# Editing a minibinder against an ESX-1 secretion-associated protein

The target is an ESX-1 secretion-associated protein from Micromonospora, or possibly one domain of it. Its binding site runs along helices rich in leucine, valine, alanine and threonine, dotted with charged residues. An 88-residue minibinder lays its first and third helices against this surface.

Target sequence: MVSEFSMNTGKLGELASEMSGTAESLRSGVLPTIEYLRLPSGAAPAFDAGFSAAYDEMHETTTQAVSALAAALGEVAQGLGRVVQHYQTMEQRHGQSFDTALD

Starting binder: MSSRRRRFRSVLSLLVAAARALVRIARIIEDGPDDPDELREALREAREILRAAIRRMSDDDDGDDVDDRLKRVLQKIAEQFQRLIEII

Predicted complex (target, then binder):
């Protein structure tokens, strides 16, 4: 039996896992690095208030954008994982149905 | 400084657009599209947005470590989307 979904569920599962890992890289690798580049509180008096406020806003929107991207990629990965489970279940049912029909 | 800040805001706009495109992809997957071309098109659109963000980040060759790490991850996501297009 050679079906496109049957042949592709392994590749799809591997890709879903890789996407989940990439989302985690954003969450645990990129986001902490962004936090480290926050303007230190002790440095704020050395810059004018307008610059410091603009820097903080840019830092916050960067964090929010990357966090949103990580969450969305995670949702894609989870959805793909559910697709894989669905087709693996269908393969089990087809196998059981096939055996029953032969009996 | 102002020019660099403006370019960075442009990148952030593209990242937000990418996140929205990915939400659409997740919804298409969850709903179970009968036509894989709908999913392929959504993946292609998301990939184009990611590539635009990578290009805008590349126009600033400051050697910022955060920019380099983010670019590498965005490139990986774009590659993953291409592989997904090829699977379906």
């Amino acid at each position: 039996m050679v079906s496109e979904f049957s042949m592709n569920t392994g590749k799809l599962g591997e890709l879903a896992s890789e996407m989940s890992g990439t989302a985690e890289s954003l969450r645990s690798g990129v986001l902490p690095t962004i936090e480290y580049l926050r303007l230190p509180s002790g440095a704020a008096p050395a810059f004018d208030a307008g610059f410091s406020a603009a820097y903080d806003e840019m830092h916050e929107t960067t964090t929010q954008a990357v966090s949103a991207l990580a969450a969305a990629l995670g949702e894609v990965a989870q959805g793909l994982g559910r697709v894989v489970q669905h087709y693996q279940t269908m393969e089990q049912r087809h196998g059981q149905s096939f055996d029953t029909a032969l009996d | 400084m102002s020019s660099r800040r403006r370019r960075f805001r442009s990148v952030l706009s593209l990242l937000v657009a990418a996140a929205r495109a990915l939400v659409r992809i997740a919804r298409i997957i969850e709903d179970g599209p009968d036509d894989p071309d709908e999913l392929r098109e959504a993946l292609r659109e998301a990939r184009e947005i990611l590539r635009a963000a990578i290009r805008r980040m590349s126009d600033d060759d400051d050697g910022d470590d955060v920019d380099d790490r983010l670019k590498r991850v965005l490139q990986k996501i774009a590659e993953q989307f291409q592989r997904l297009i090829e699977i379906i």

All structures and binding effects here come from computation rather than measurement. Each candidate is made from, and compared with, the best binder so far, called the working design.

## 1. Tyrosine in place of Gln80

Gln80, on the binder's third helix, touches the target's Leu15 and Met19 and hydrogen-bonds to its Thr22. Which binds more tightly, a tyrosine candidate or the working design?

Neither: they are predicted to be equivalent, so glutamine stays. Tyrosine keeps those interactions and also bonds to the backbone of target Glu18, while binder Ile77 loses contact with target Thr22. The gains and losses may cancel.

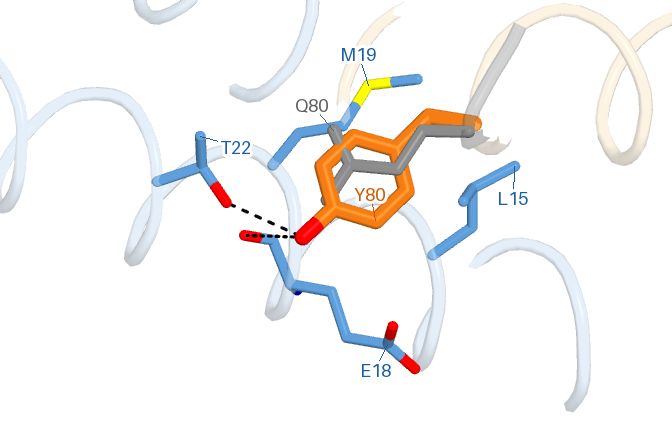
Tyrosine (orange) in place of Gln80 (gray), with target Leu15, Glu18, Met19 and Thr22 in blue. Each close-up shows one of several predicted models, with close polar atoms joined by dashes; the discussion ignores those that don't recur across predictions.

## 2. Leucine in place of Ile87

Near the end of the third helix, Ile87 rests against target Asn8, Lys11 and Leu12. Does leucine here harm binding?

No, the edit is computed to be neutral and is not kept. Leucine loses the Asn8 contact but retains the other two, suggesting that either hydrophobic shape can serve.

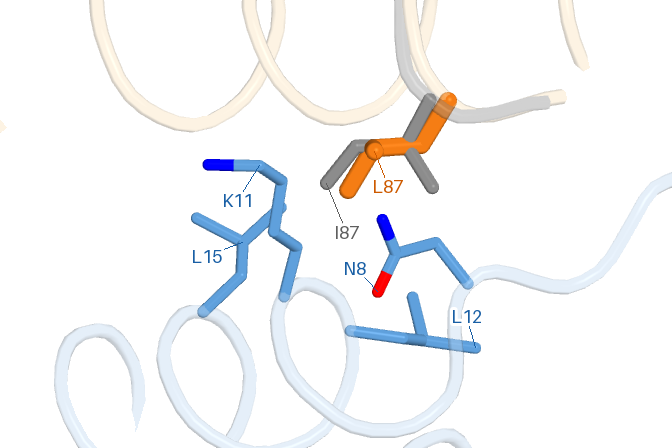
Leucine in place of Ile87, beside target Asn8, Lys11, Leu12 and Leu15.

## 3. Tryptophan in place of Phe81, glutamate in place of Leu84

Both third-helix residues touch target Met19, and Leu84 also meets target Leu15 and Leu80. Is binding tighter or looser after these edits?

Far looser, by prediction, and the pair is dropped. The candidate cannot be placed reliably on the target, so its contacts are unknown. Burying a charge among hydrophobic residues is usually costly, and a larger ring may crowd its neighbors, but neither edit can be singled out.

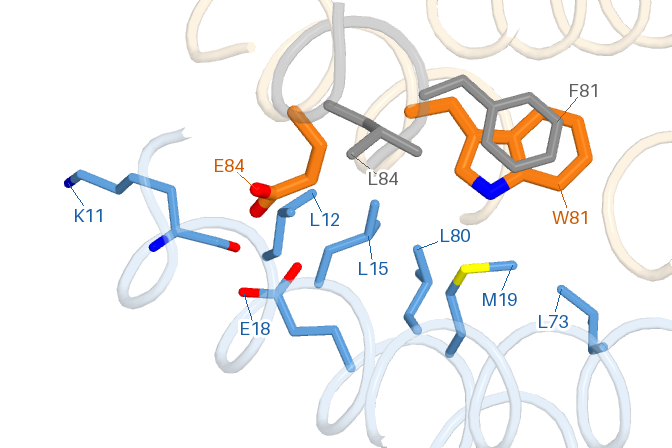
Tryptophan in place of Phe81 and glutamate in place of Leu84, with target Leu15, Met19, Leu73 and Leu80.

## 4. Asparagine in place of Gln80

Asparagine is one carbon shorter than Gln80, whose amide reaches target Thr22. Does it make a weaker binder?

Yes, predicted binding weakens, and glutamine stays. Asparagine still touches target Leu15 and Met19 but loses the hydrogen bond, probably because its amide falls short.

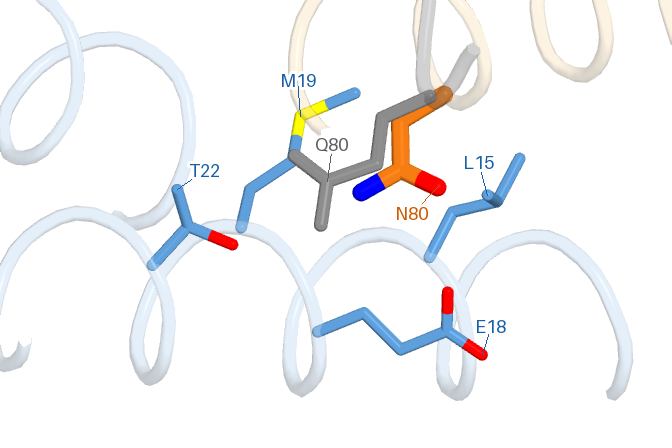
Asparagine in place of Gln80, with target Leu15, Glu18, Met19 and Thr22.

## 5. Leucine in place of Ile29

Late in the first helix, Ile29 lies against target Gly79 and Leu80. Does a leucine candidate hold on more tightly?

Seemingly yes: predicted binding improves, and this becomes the working design. Leucine keeps both contacts and adds target Val76. Binder Leu22 also reaches that valine, and binder Pro33 meets target Val83. Branching farther from the backbone may let this stretch settle more snugly.

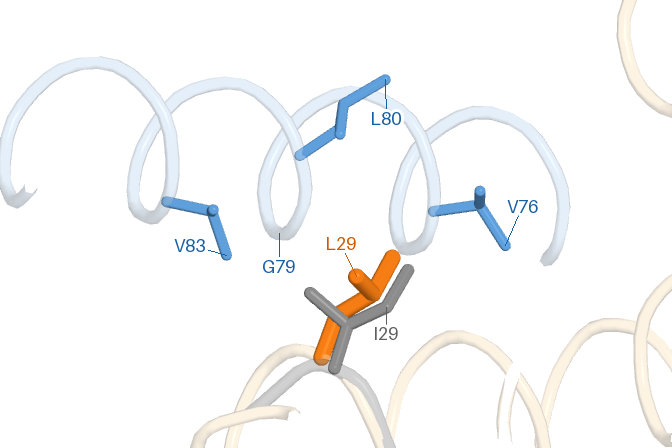
Leucine in place of Ile29, with target Val76, Gly79, Leu80 and Val83.

## 6. Aspartate in place of Gln80

In the working design, Gln80 hydrogen-bonds to both target Thr22 and the backbone of target Glu18. Is aspartate likely to gain or lose affinity?

It is expected to lose affinity and is set aside. Both bonds disappear, and its negative charge sits near that of Glu18. As with asparagine, short reach is a likely cause, perhaps compounded by repulsion.

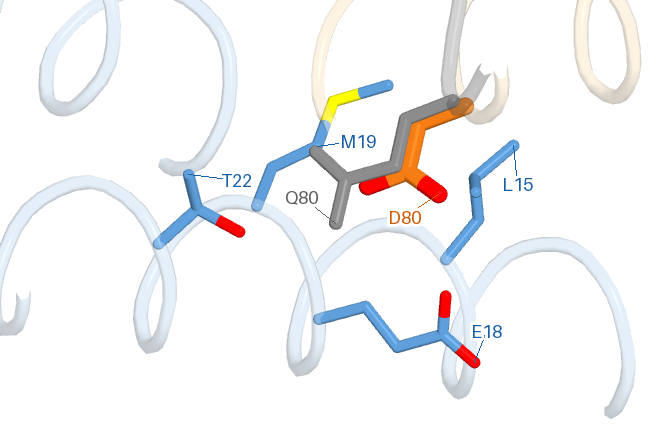
Aspartate in place of Gln80, with target Leu15, Glu18, Met19 and Thr22.

## 7. Valine in place of Pro33

Pro33, in the loop after the first helix, touches target Phe5 and Val83. Does the valine candidate or the working design bind more tightly?

Their computed binding looks equivalent, so proline remains. Valine makes no lasting contact, and binder Ile88 also parts from target Phe5. These peripheral contacts apparently contribute little.

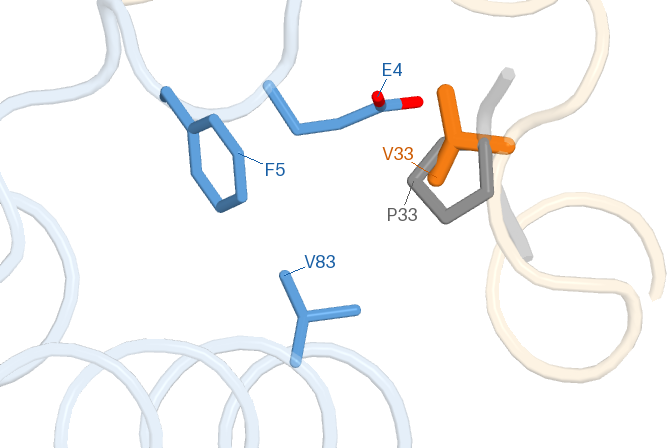
Valine in place of Pro33, with target Glu4, Phe5 and Val83.

## 8. Tyrosine in place of Leu12

The binder's Leu12, on the first helix, sits against target Thr61 and Thr62. Is tyrosine detrimental here?

No, the prediction is neutral, and leucine stays. The ring keeps Thr61 and trades Thr62 for target Ala65, which suggests room for a larger residue but little reward.

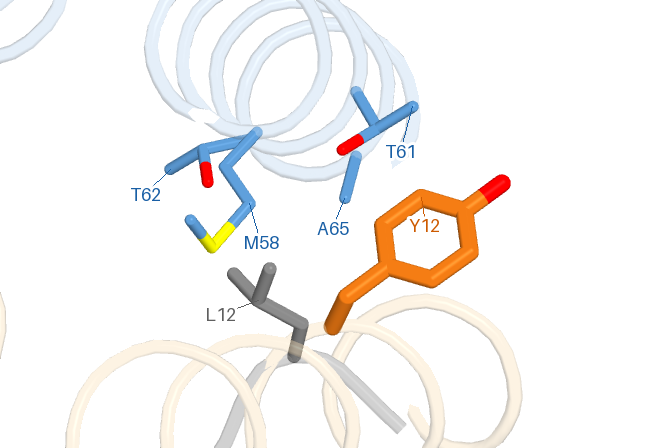
Tyrosine in place of binder Leu12, with target Met58, Thr61, Thr62 and Ala65.

## 9. Arginine in place of Val23, leucine in place of Ile87

Val23, on the first helix, only grazes target Ala72. Ile87 touches target Lys11 and Leu12 and makes a backbone hydrogen bond to target Ser6. Do these edits tighten or loosen binding?

They tighten predicted binding, and both enter the working design. Arg23 rests against target Ala72, while Leu87 loses the Ser6 bond and touches target Asn8, Lys11 and Leu12. Leucine alone is neutral in candidate 2, so arginine is the likelier contributor. Its positive charge may suit nearby target Glu75, although no salt bridge appears.

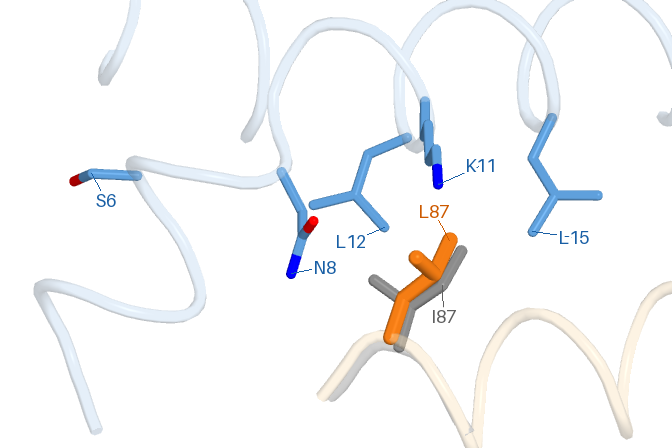
Leucine in place of Ile87, with target Ser6, Asn8, Lys11 and Leu12.

## 10. Isoleucine in place of Leu12

This edit shifts the branch point of the binder side chain covering target Thr61 and Thr62. Is the result a weaker binder?

Not weaker, just equivalent in the prediction, and leucine is retained. Isoleucine touches both threonines, so this patch seems indifferent to branching.

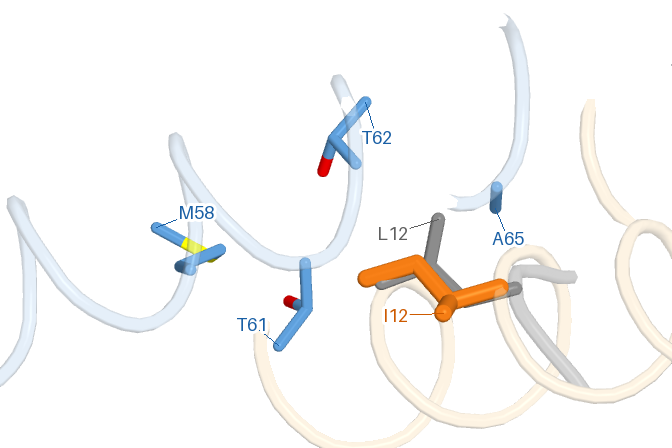
Isoleucine in place of binder Leu12, with target Met58, Thr61, Thr62 and Ala65.

## 11. Leucine in place of Arg23

Binder Arg23 lies against target Ala72. Does leucine give a firmer hold?

Seemingly not: the modelled grip loosens, and arginine stays. Leucine touches both Ala72 and Glu75 on the target, so lost contacts do not explain the result. Removing a positive charge near that glutamate might.

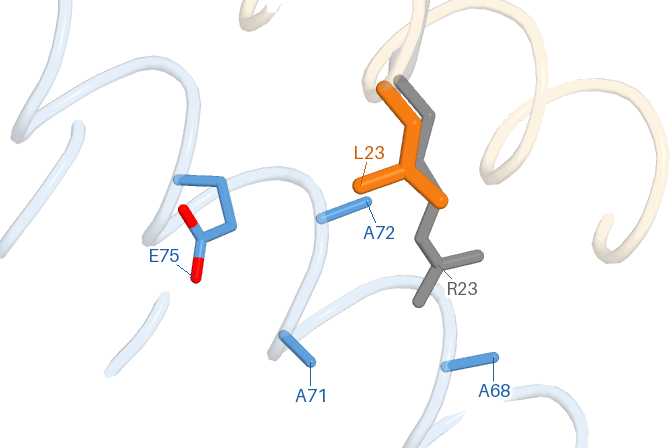
Leucine in place of Arg23, with target Ala68, Ala71, Ala72 and Glu75.

## 12. Phenylalanine in place of Leu12

Here a plain aromatic ring replaces the binder leucine over target Thr61 and Thr62. Is affinity likely to rise or fall?

Probably neither: predicted affinity holds, and the working design is unchanged. Like tyrosine, phenylalanine touches target Thr61 and Ala65, again suggesting a tolerant position.

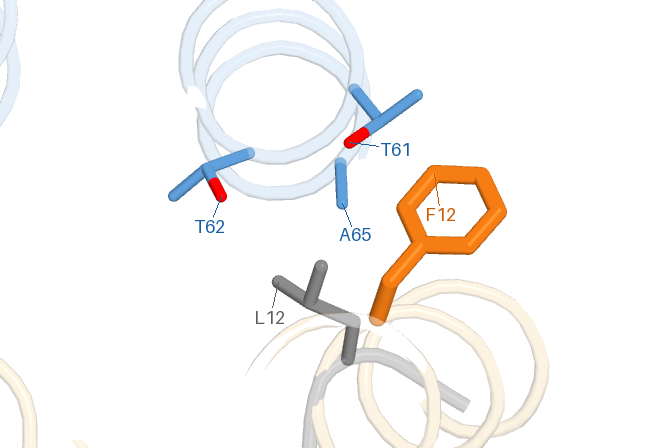
Phenylalanine in place of binder Leu12, with target Thr61, Thr62 and Ala65.

## 13. Glutamate in place of Ala26, alanine in place of Ile88

Ala26, on the first helix, nestles against target Glu75 and Val76. Ile88, the binder's last residue, only brushes target Met1. Which binds more tightly, this candidate or the working design?

The working design does, by a wide predicted margin, and it stays. Glu26 forms a salt bridge with target Arg82 but also sits near the like charge of target Glu75. Ala88 touches target Phe5, and binder Phe81 loses target Leu73. Repulsion or crowding at position 26 is plausible, though the edits are not tested separately.

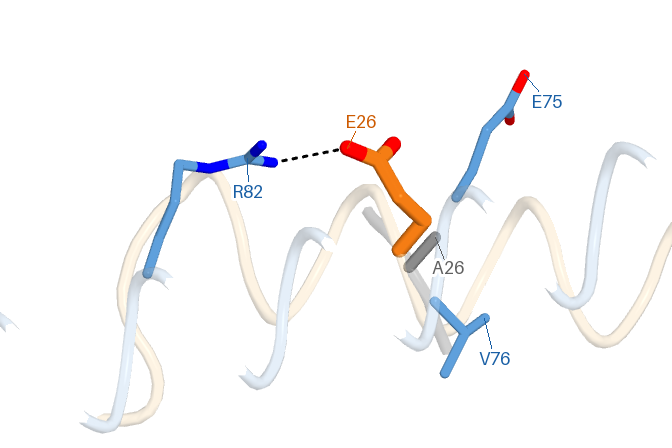
Glutamate in place of Ala26, with target Glu75, Val76 and Arg82.

## 14. Tyrosine in place of Ser2, aspartate in place of Gln80

Ser2, at the start of the first helix, has no stable target contact, whereas Gln80 bonds to target Thr22 and the Glu18 backbone. Does this pair harm binding?

Yes, computed binding suffers, and neither edit is kept. Tyr2 finds no steady partner, while Asp80 loses both bonds and approaches the charge of target Glu18. Binder Lys76 gains a salt bridge to that glutamate, evidently without compensating. Given candidate 6, aspartate is the likely cause.

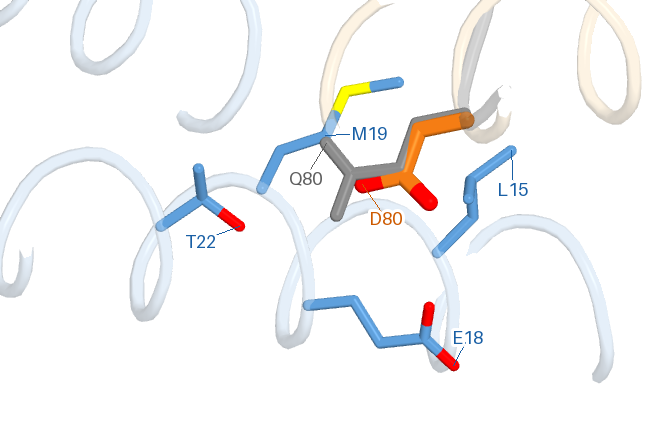
Aspartate in place of Gln80, beside target Leu15, Glu18, Met19 and Thr22.

## 15. Phenylalanine in place of both Leu22 and Leu70

Leu22, on the first helix, touches target Ala72, Leu73 and Val76. Leu70, on the third, touches target Val30. Do two rings hold the target more tightly?

Seemingly not: the predicted grip is similar, and both leucines stay. Phe22 trades target Val76 for Leu69, and Phe70 adds target Leu26 and Val66, while binder Leu15 loses target Ala65. The extra bulk appears to rearrange the packing without improving it.

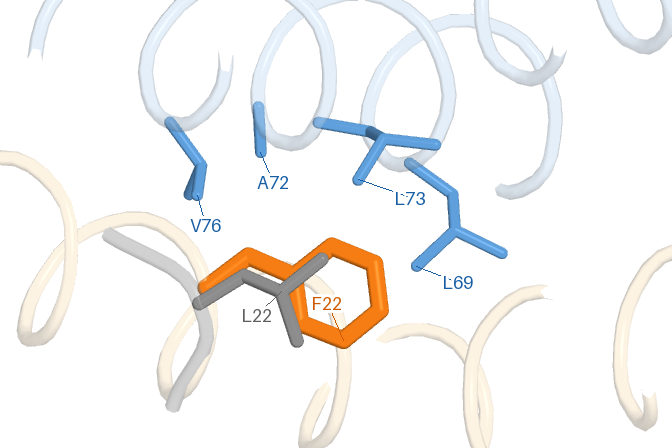
Phenylalanine in place of Leu22, with target Leu69, Ala72, Leu73 and Val76.

## 16. Lysine in place of both Arg23 and Leu70

Binder Arg23 meets target Ala72, and binder Leu70 meets target Val30. Should two lysines gain or lose affinity?

The candidate is predicted to lose affinity and is not kept. Lys23 leaves Ala72 for a salt bridge with target Glu75, while Lys70 still touches Val30. The cost could come from lost packing at 23, a charge against a hydrophobic surface at 70, or both.

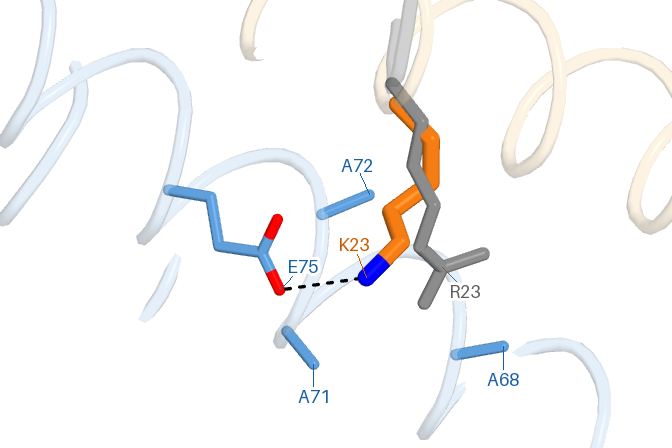
Lysine in place of Arg23, with target Ala68, Ala71, Ala72 and Glu75.

## What this target wants

The best design is candidate 9, with arginine in place of Val23 and leucine in place of both Ile29 and Ile87. It is predicted to bind far better than the starting binder, with a confidently modelled interface.

Final binder: MSSRRRRFRSVLSLLVAAARALRRIARILEDGPDDPDELREALREAREILRAAIRRMSDDDDGDDVDDRLKRVLQKIAEQFQRLIELI

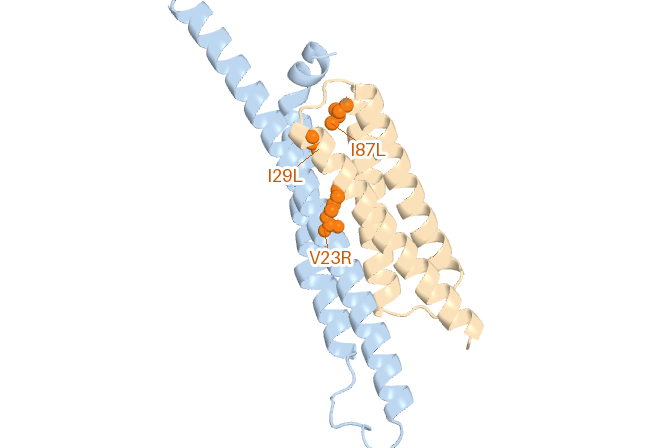
The final complex, with the target pale blue, the binder pale orange and the changed side chains as orange spheres.

The predictions favor two largely hydrophobic helical faces. On the binder's first helix, Leu22, Ile25, Ala26 and Leu29 gather around target Val76, with leucine preferred to isoleucine at 29. Arginine is favored at 23, near target Ala72 and Glu75. On the third helix, Phe81 and Leu84 cover the patch formed by target Leu15, Met19, Leu73 and Leu80. Position 80 does best with a side chain long enough to hydrogen-bond to target Thr22, such as glutamine or tyrosine. Binder positions 12, 33 and 87 tolerate the hydrophobic alternatives tried.

The predictions disfavor short polar residues at 80 and leucine at 23. Less certainly, because the evidence comes from paired edits, they also argue against glutamate at 26 or 84, tryptophan at 81 and lysine at 70. Keeping the close packing and hydrogen bonds looks more valuable here than adding bulk or a new salt bridge.